Student: The target is a LysR family regulatory helix-turn-helix protein from Actinomycetes.

Target sequence: MNERELQAFVSVAQHGRMDLAARSLGYSQPAVSYQIKCLEQTLGTRLFARNSNGAVLTRAGRLMLPSAQAVLVLMAGIKTSTTVNVPVAA

Starting minibinder: SDGDIVEVNISKETAKELKKYIDILKKNGTLSKKEIEELAKVVEKIDYGGKMKLTAKDMKLFFGLIIAGKFYKDNPNNVEKYNQIFKFVLQ

Predicted complex (target, then binder):
Amino acid sequence: MNERELQAFVSVAQHGRMDLAARSLGYSQPAVSYQIKCLEQTLGTRLFARNSNGAVLTRAGRLMLPSAQAVLVLMAGIKTSTTVNVPVAA
Amino acid sequence: SDGDIVEVNISKETAKELKKYIDILKKNGTLSKKEIEELAKVVEKIDYGGKMKLTAKDMKLFFGLIIAGKFYKDNPNNVEKYNQIFKFVLQ
């Protein structure tokens, strides 16, 4: 399991369509579908209803979404832990 | 509702192992570095050969533990960031 799998899940949940999420991420739709399938296998449960194409979260999917978002923030923080003073352009 | 049950395809033995970490989190609020290292080993060896029914609350904690264990293998530093995830899912 990796950051891309969580990004795929969050993007599909936010857009409600796998094709829109794929465009937003710069991936193909089959790649996004595969990444979600891998995440579901790792968690041992489905996150989207069967045949919903990302339109319908399962109960597990609704419970997972806040945790996925929190981990994505953590991963961004881990990546920036070696750089303390990044200027913000105004 | 809050009492909603979620089904996950993991063995009873894997669920017992993960439950130990839930109990530690409920008592202490955090896991030590050693406990997260041990968690990562459990998560690497998850046995998907069963079905467990969990409350929504426990499922959120299981998700947090599985995700942290999977990420820790490639990101063994920043133990505090993993505990930030755990604090979030305990709410």
């Amino acid at each position: 399991m990796n950051e891309r799998e969580l990004q795929a899940f969050v993007s599909v949940a936010q857009h409600g369509r796998m094709d829109l999420a794929a465009r937003s991420l710069g991936y193909s739709q089959p790649a996004v579908s595969y990444q979600i399938k891998c995440l579901e296998q790792t968690l041992g449960t489905r996150l989207f209803a069967r045949n919903s194409n990302g339109a319908v979260l399962t109960r597990a999917g609704r419970l997972m979404l806040p945790s996925a978002q929190a981990v994505l923030v953590l991963m961004a923080g881990i990546k920036t832990s070696t750089t303390v003073n990044v200027p913000v352009a105004a | 509702s809050d009492g909603d049950i979620v089904e996950v395809n993991i063995s009873k033995e894997t669920a017992k192992e993960l439950k130990k970490y839930i109990d530690i989190l409920k008592k202490n609020g955090t896991l030590s570095k050693k406990e997260i290292e041990e968690l990562a080993k459990v998560v690497e060896k998850i046995d998907y050969g069963g079905k467990m029914k969990l409350t929504a609350k426990d499922m959120k904690l299981f998700f947090g533990l599985i995700i942290a264990g999977k990420f820790y293998k490639d990101n063994p530093n920043n133990v505090e960031k993993y505990n930030q995830i755990f604090k979030f899912v305990l709410q």

Tutor: All structures and binding effects here are computed estimates that only experiments could confirm.

Student: What happens when the binder changes glutamate 7 to histidine and tyrosine 82 to phenylalanine?

Tutor: Predicted binding is greatly reduced, with no reliable placement on the target. Originally, binder Glu7 hydrogen-bonds through the backbone to target Thr45, while Tyr82 has no steady contact. Histidine could keep a backbone bond, so the contacts don't explain the loss.

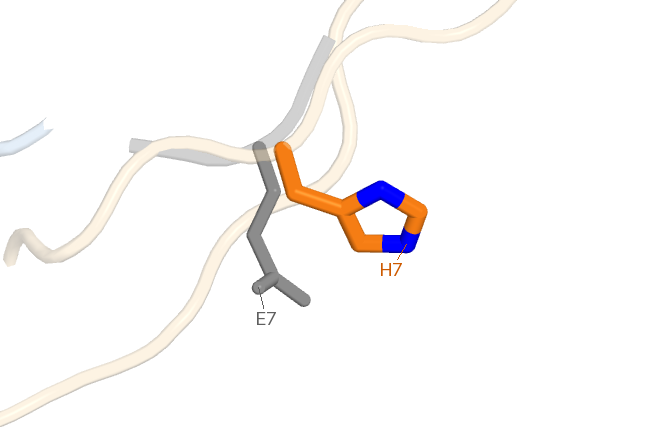
Glutamate 7 to histidine, with the old side chain gray and the new one orange; target residues, blue in other close-ups, are too distant to appear. In every panel, a dashed line is a polar contact in that particular model; only those that persist from model to model count as bonds in the text.

Student: And lysine 60 to arginine?

Tutor: This is predicted to be very harmful, leaving the binding position uncertain. Lys60, in the binder's third helix, lies against target Leu63. Arginine keeps the charge, but its broader tip may fit poorly there.

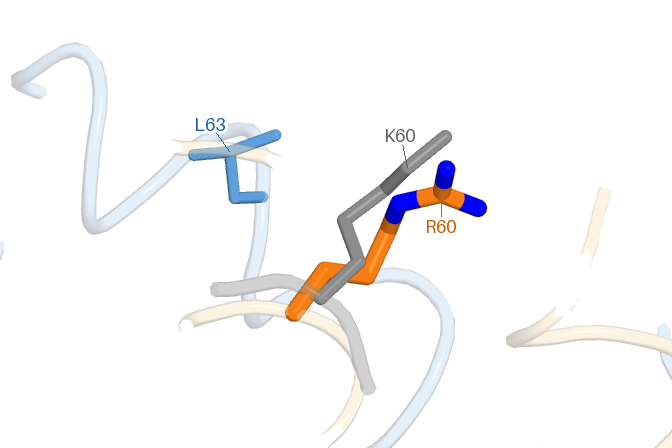
Lysine 60 to arginine, beside target Leu63.

Student: What about phenylalanine 63 to lysine with lysine 70 to arginine?

Tutor: The predicted effect is strongly negative, and no dependable complex emerges. Binder Phe63 covers target Leu43, Thr45, Ala60 and Met64, while Lys70 meets Met1 and Thr42. Burying a charge in that largely nonpolar patch is probably costly, though either substitution could contribute.

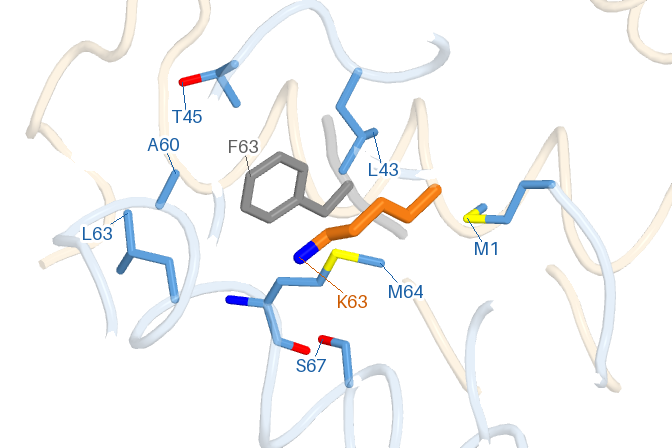
Phenylalanine 63 to lysine, near target Leu43, Thr45, Ala60 and Met64.

Student: How do isoleucine 46 to tyrosine and tyrosine 82 to arginine fare?

Tutor: Predicted binding is sharply reduced, and the docking becomes unreliable. Neither original residue touches the target consistently, so lost contacts offer no explanation. The binder's own fold might be disturbed.

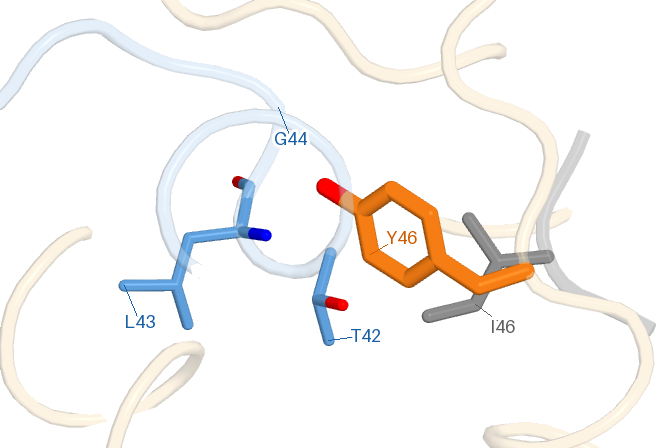
Isoleucine 46 to tyrosine, overlaid on the earlier pose near target Thr42, Leu43 and Gly44.

Student: Suppose we take tyrosine 48 to phenylalanine and isoleucine 67 to serine?

Tutor: That candidate is predicted to be very harmful and has no trustworthy pose. Binder Tyr48 rests on target Thr42 and Gly44, hydrogen-bonding to the Thr42 backbone, while Ile67 contacts Met1, Met64 and Val71. Losing either the tyrosine hydroxyl or the isoleucine's nonpolar bulk could matter.

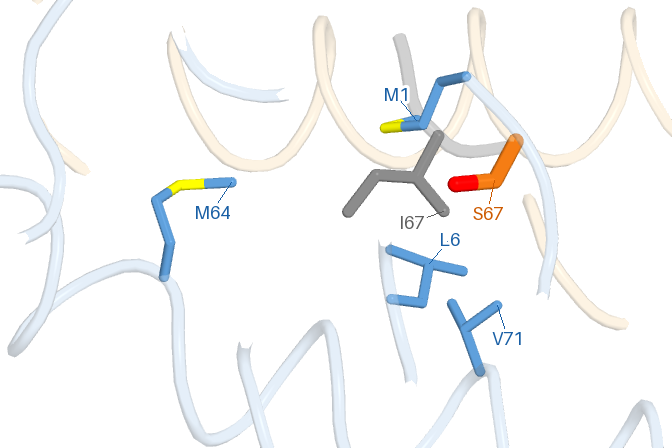
Isoleucine 67 to serine, near target Met1, Leu6, Met64 and Val71.

Student: And isoleucine 66 to methionine with lysine 70 to threonine?

Tutor: The predicted effect is again strongly negative, with the interface unresolved. Binder Ile66 sits against target Leu43, and methionine may fit less snugly. Threonine may be too short to reach target Met1 and Thr42 as Lys70 does.

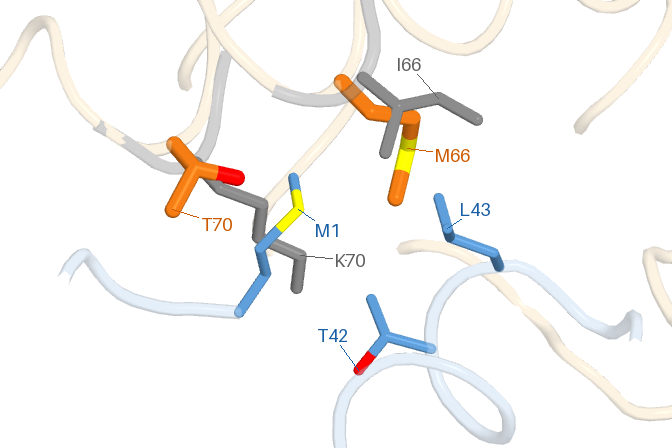
Isoleucine 66 to methionine and lysine 70 to threonine, near target Met1, Thr42 and Leu43.

Student: What do isoleucine 67 to glutamine and phenylalanine 71 to glutamine do?

Tutor: Predicted binding is greatly reduced, and no convincing arrangement remains. Binder Phe71 spans the target's first residues plus Leu6, Val71 and Met75, adjoining the patch under Ile67. Polar amides probably suit this mostly oily surface poorly.

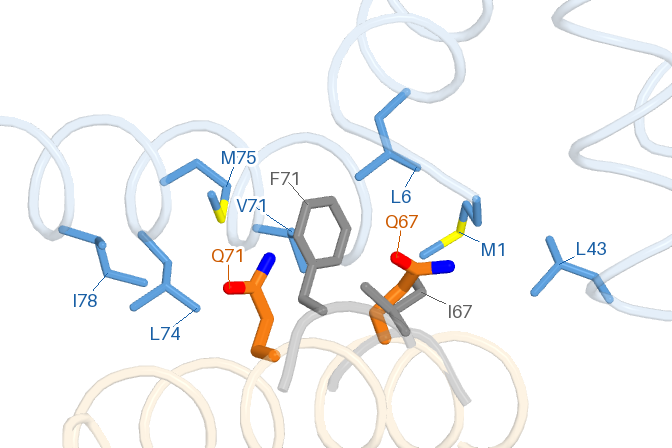
Isoleucine 67 to glutamine and phenylalanine 71 to glutamine, overlaid on the earlier pose near target Met1, Leu6, Val71 and Met75.

Student: How about tyrosine 82 to histidine and valine 89 to isoleucine?

Tutor: They are predicted to be very harmful, with no clear binding position. Binder Val89 only grazes target Ser67, so the contacts explain little. Every candidate replacing Tyr82 fares badly, hinting at a structural role, but each carries another substitution.

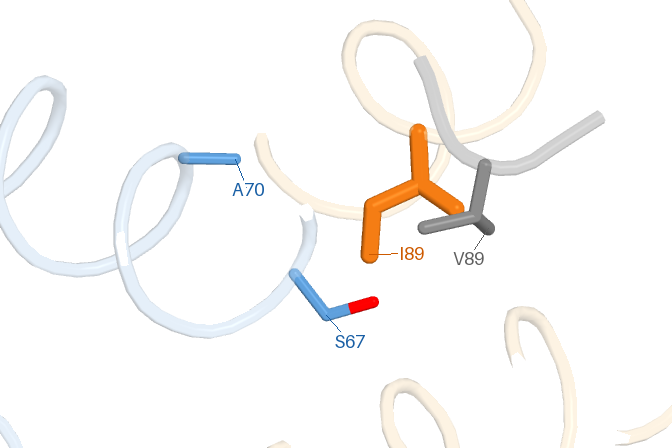
Valine 89 to isoleucine, near target Ser67 and Ala70.

Student: And glutamate 7 to lysine with phenylalanine 88 to histidine?

Tutor: Predicted binding is reduced. Binder Lys7 keeps the backbone bond to target Thr45. Phe88, in the binder's fourth helix, covers target Pro66 and Ala70, whereas histidine retains only Ala70, and binder Lys81 also loses target Leu74. The more polar ring may pack less well, although its effect isn't isolated.

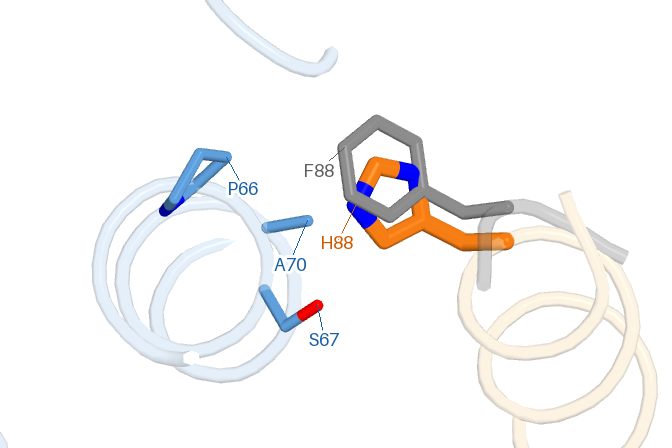
Phenylalanine 88 to histidine, near target Pro66, Ser67 and Ala70.

Student: What comes of methionine 59 to glutamate and phenylalanine 63 to glutamate?

Tutor: The predicted effect is strongly negative, and the binder cannot be placed with confidence. Its Met59 normally leans on target Leu63, beside the patch under Phe63. As with lysine at binder position 63, charge probably suits these nonpolar surroundings badly.

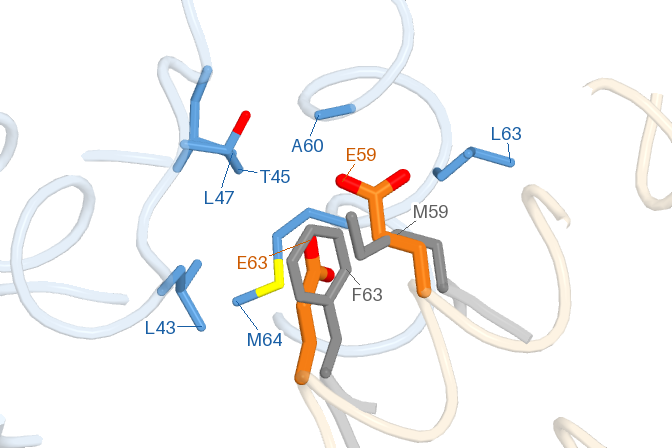
Methionine 59 to glutamate and phenylalanine 63 to glutamate, overlaid on the earlier pose near target Leu43, Leu63 and Met64.

Student: And lysine 81 to aspartate?

Tutor: It is predicted to be harmful. Binder Lys81 lies on target Leu74, while aspartate meets Ile78 instead. Binder Asn75 also gains target Ile78, but Met59 loses target Leu63. Lysine's long hydrocarbon stem may suit this nonpolar stretch better than a short acid.

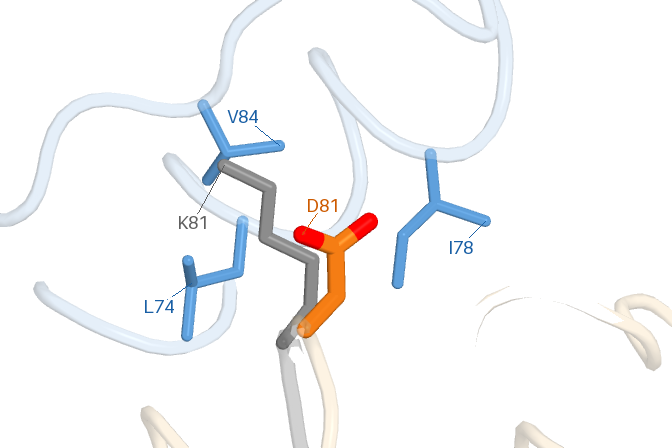
Lysine 81 to aspartate, near target Leu74, Ile78 and Val84.

Student: What about phenylalanine 71 to glycine and isoleucine 85 to valine?

Tutor: Predicted binding is greatly reduced, without a credible pose. Glycine removes the binder's broad aromatic contact and can loosen a helix, while valine shortens a side chain resting on target Val71 and Leu74. Both could leave gaps.

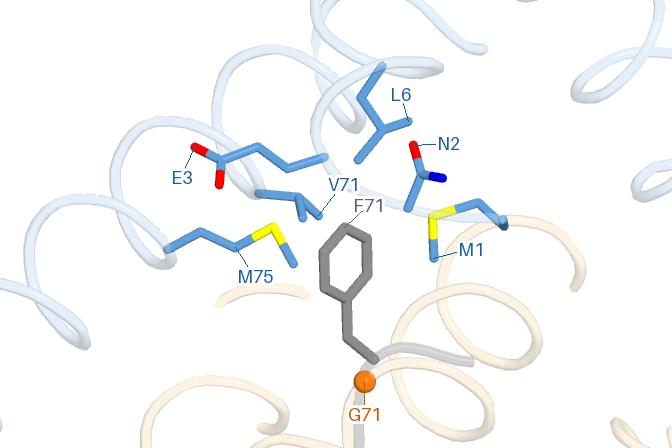
Phenylalanine 71 to glycine, near target Met1, Leu6, Val71 and Met75.

Student: How do asparagine 9 to aspartate and isoleucine 46 to methionine fare?

Tutor: Predicted binding is improved, making this the best design so far, and both substitutions carry forward. In the binder's loops, Asp9 keeps asparagine's packing and backbone bond with target Gly44, and Met46 now brushes target Thr42. Binder Val8 shifts from target Gly44 to Thr45. These small changes don't clearly explain the gain or single out either substitution.

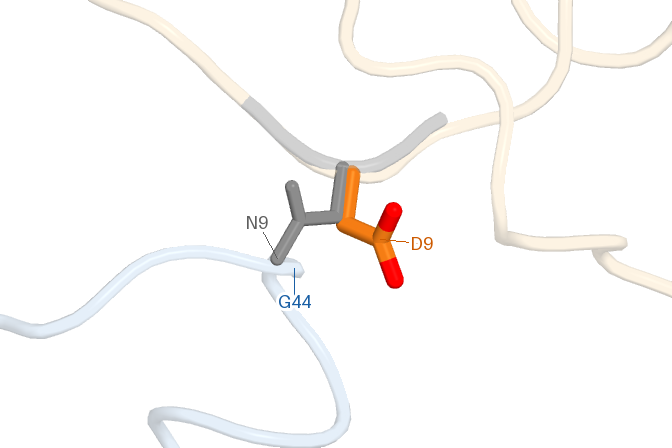
Asparagine 9 to aspartate, beside target Gly44.

Student: From that design, what about alanine 56 to isoleucine and phenylalanine 88 to serine?

Tutor: The pair is predicted to be very harmful, leaving the pose in doubt. In the starting design, binder Ala56 touches target Leu63, where isoleucine may be too bulky. Serine also lacks the ring that covers target Pro66 and Ala70.

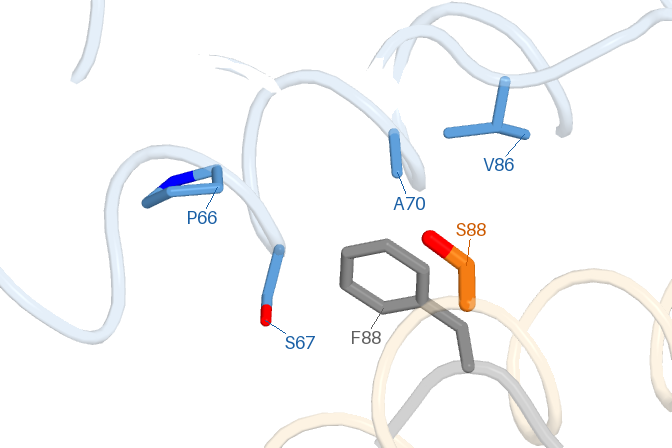
Phenylalanine 88 to serine, near target Pro66, Ser67 and Ala70.

Student: And valine 6 to phenylalanine?

Tutor: The predicted effect is strongly positive, so this becomes the best design so far. On the binder's first strand, valine contacts target Arg59 and Ala60; phenylalanine keeps those and reaches Leu63, probably covering nonpolar surface that valine cannot. Binder Ile5 gains a backbone bond to target Arg59, and Met59 gains target Thr45 and Met64. In exchange, binder Asp4, Ile67 and Phe71 lose contact with target Arg59, Val71 and Glu3, respectively.

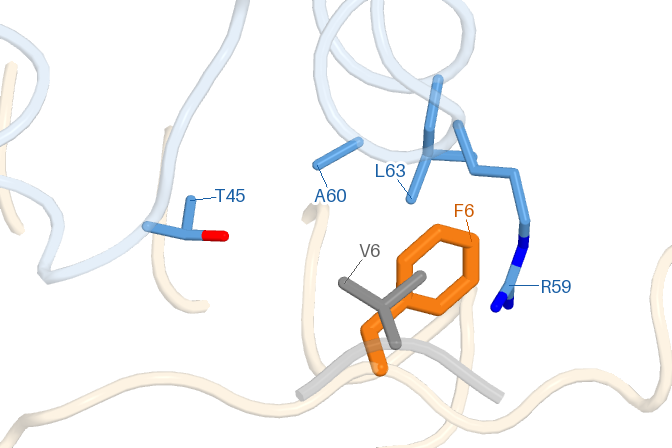
Valine 6 to phenylalanine, near target Thr45, Arg59, Ala60 and Leu63.

Student: What happens on adding isoleucine 67 to valine and isoleucine 85 to leucine?

Tutor: Together they are predicted to be helpful, and both are kept. Binder Ile67 by now contacts target Leu43, whereas valine meets Met1 and Val71. Leu85 preserves the contacts with target Val71 and Leu74. Binder Phe71 gains target Met1 but loses Ile78 and Lys79, and binder Lys70 loses target Thr42. Reshaping these side chains while keeping them nonpolar may refine the fit, though neither earns the credit alone.

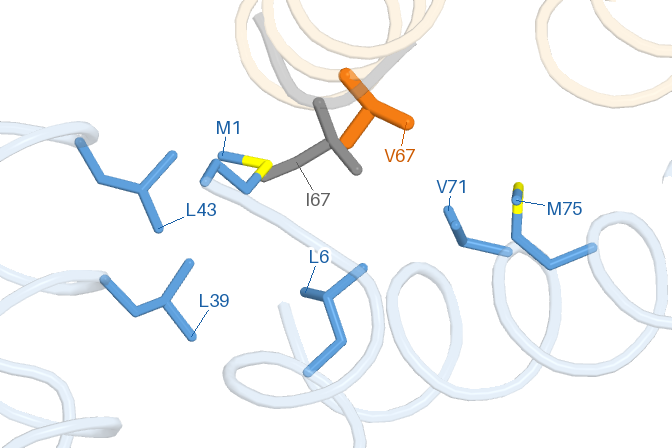
Isoleucine 67 to valine, near target Met1, Leu43 and Val71.

Student: Which design is best overall?

Tutor: That one, with Phe6, Asp9, Met46, Val67 and Leu85. Its predicted binding is greatly improved over the start, and its interface is modelled with confidence.

Final sequence: SDGDIFEVDISKETAKELKKYIDILKKNGTLSKKEIEELAKVVEKMDYGGKMKLTAKDMKLFFGLIVAGKFYKDNPNNVEKYNQLFKFVLQ

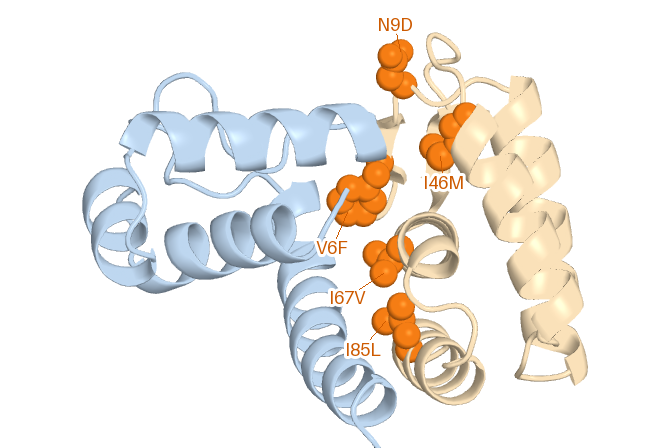
The final complex, with the target pale blue, the binder pale orange and side chains that differ from the start as orange spheres.

Student: So what does this target want from a binder?

Tutor: The predictions favor broad nonpolar packing edged by hydrogen bonds. The clearest preference is phenylalanine at binder position 6, against target Arg59, Ala60 and Leu63. They also favor keeping binder Phe63 over target Leu43 and Met64, Phe71 over Met1, Leu6 and Met75, and Phe88 over Pro66 and Ala70. Aliphatic side chains suit binder positions 59, 67 and 85, and lysine is preferred to arginine at 60 and aspartate at 81. At the edge, binder Ile5, Asp9 and Tyr48 hydrogen-bond to target Arg59, Gly44 and Thr42, respectively.

They disfavor charged, polar or tiny replacements for the binder's nonpolar contact residues, though that evidence comes from paired substitutions. They also suggest caution with seemingly mild swaps, and with binder Tyr82 despite its lack of steady contact.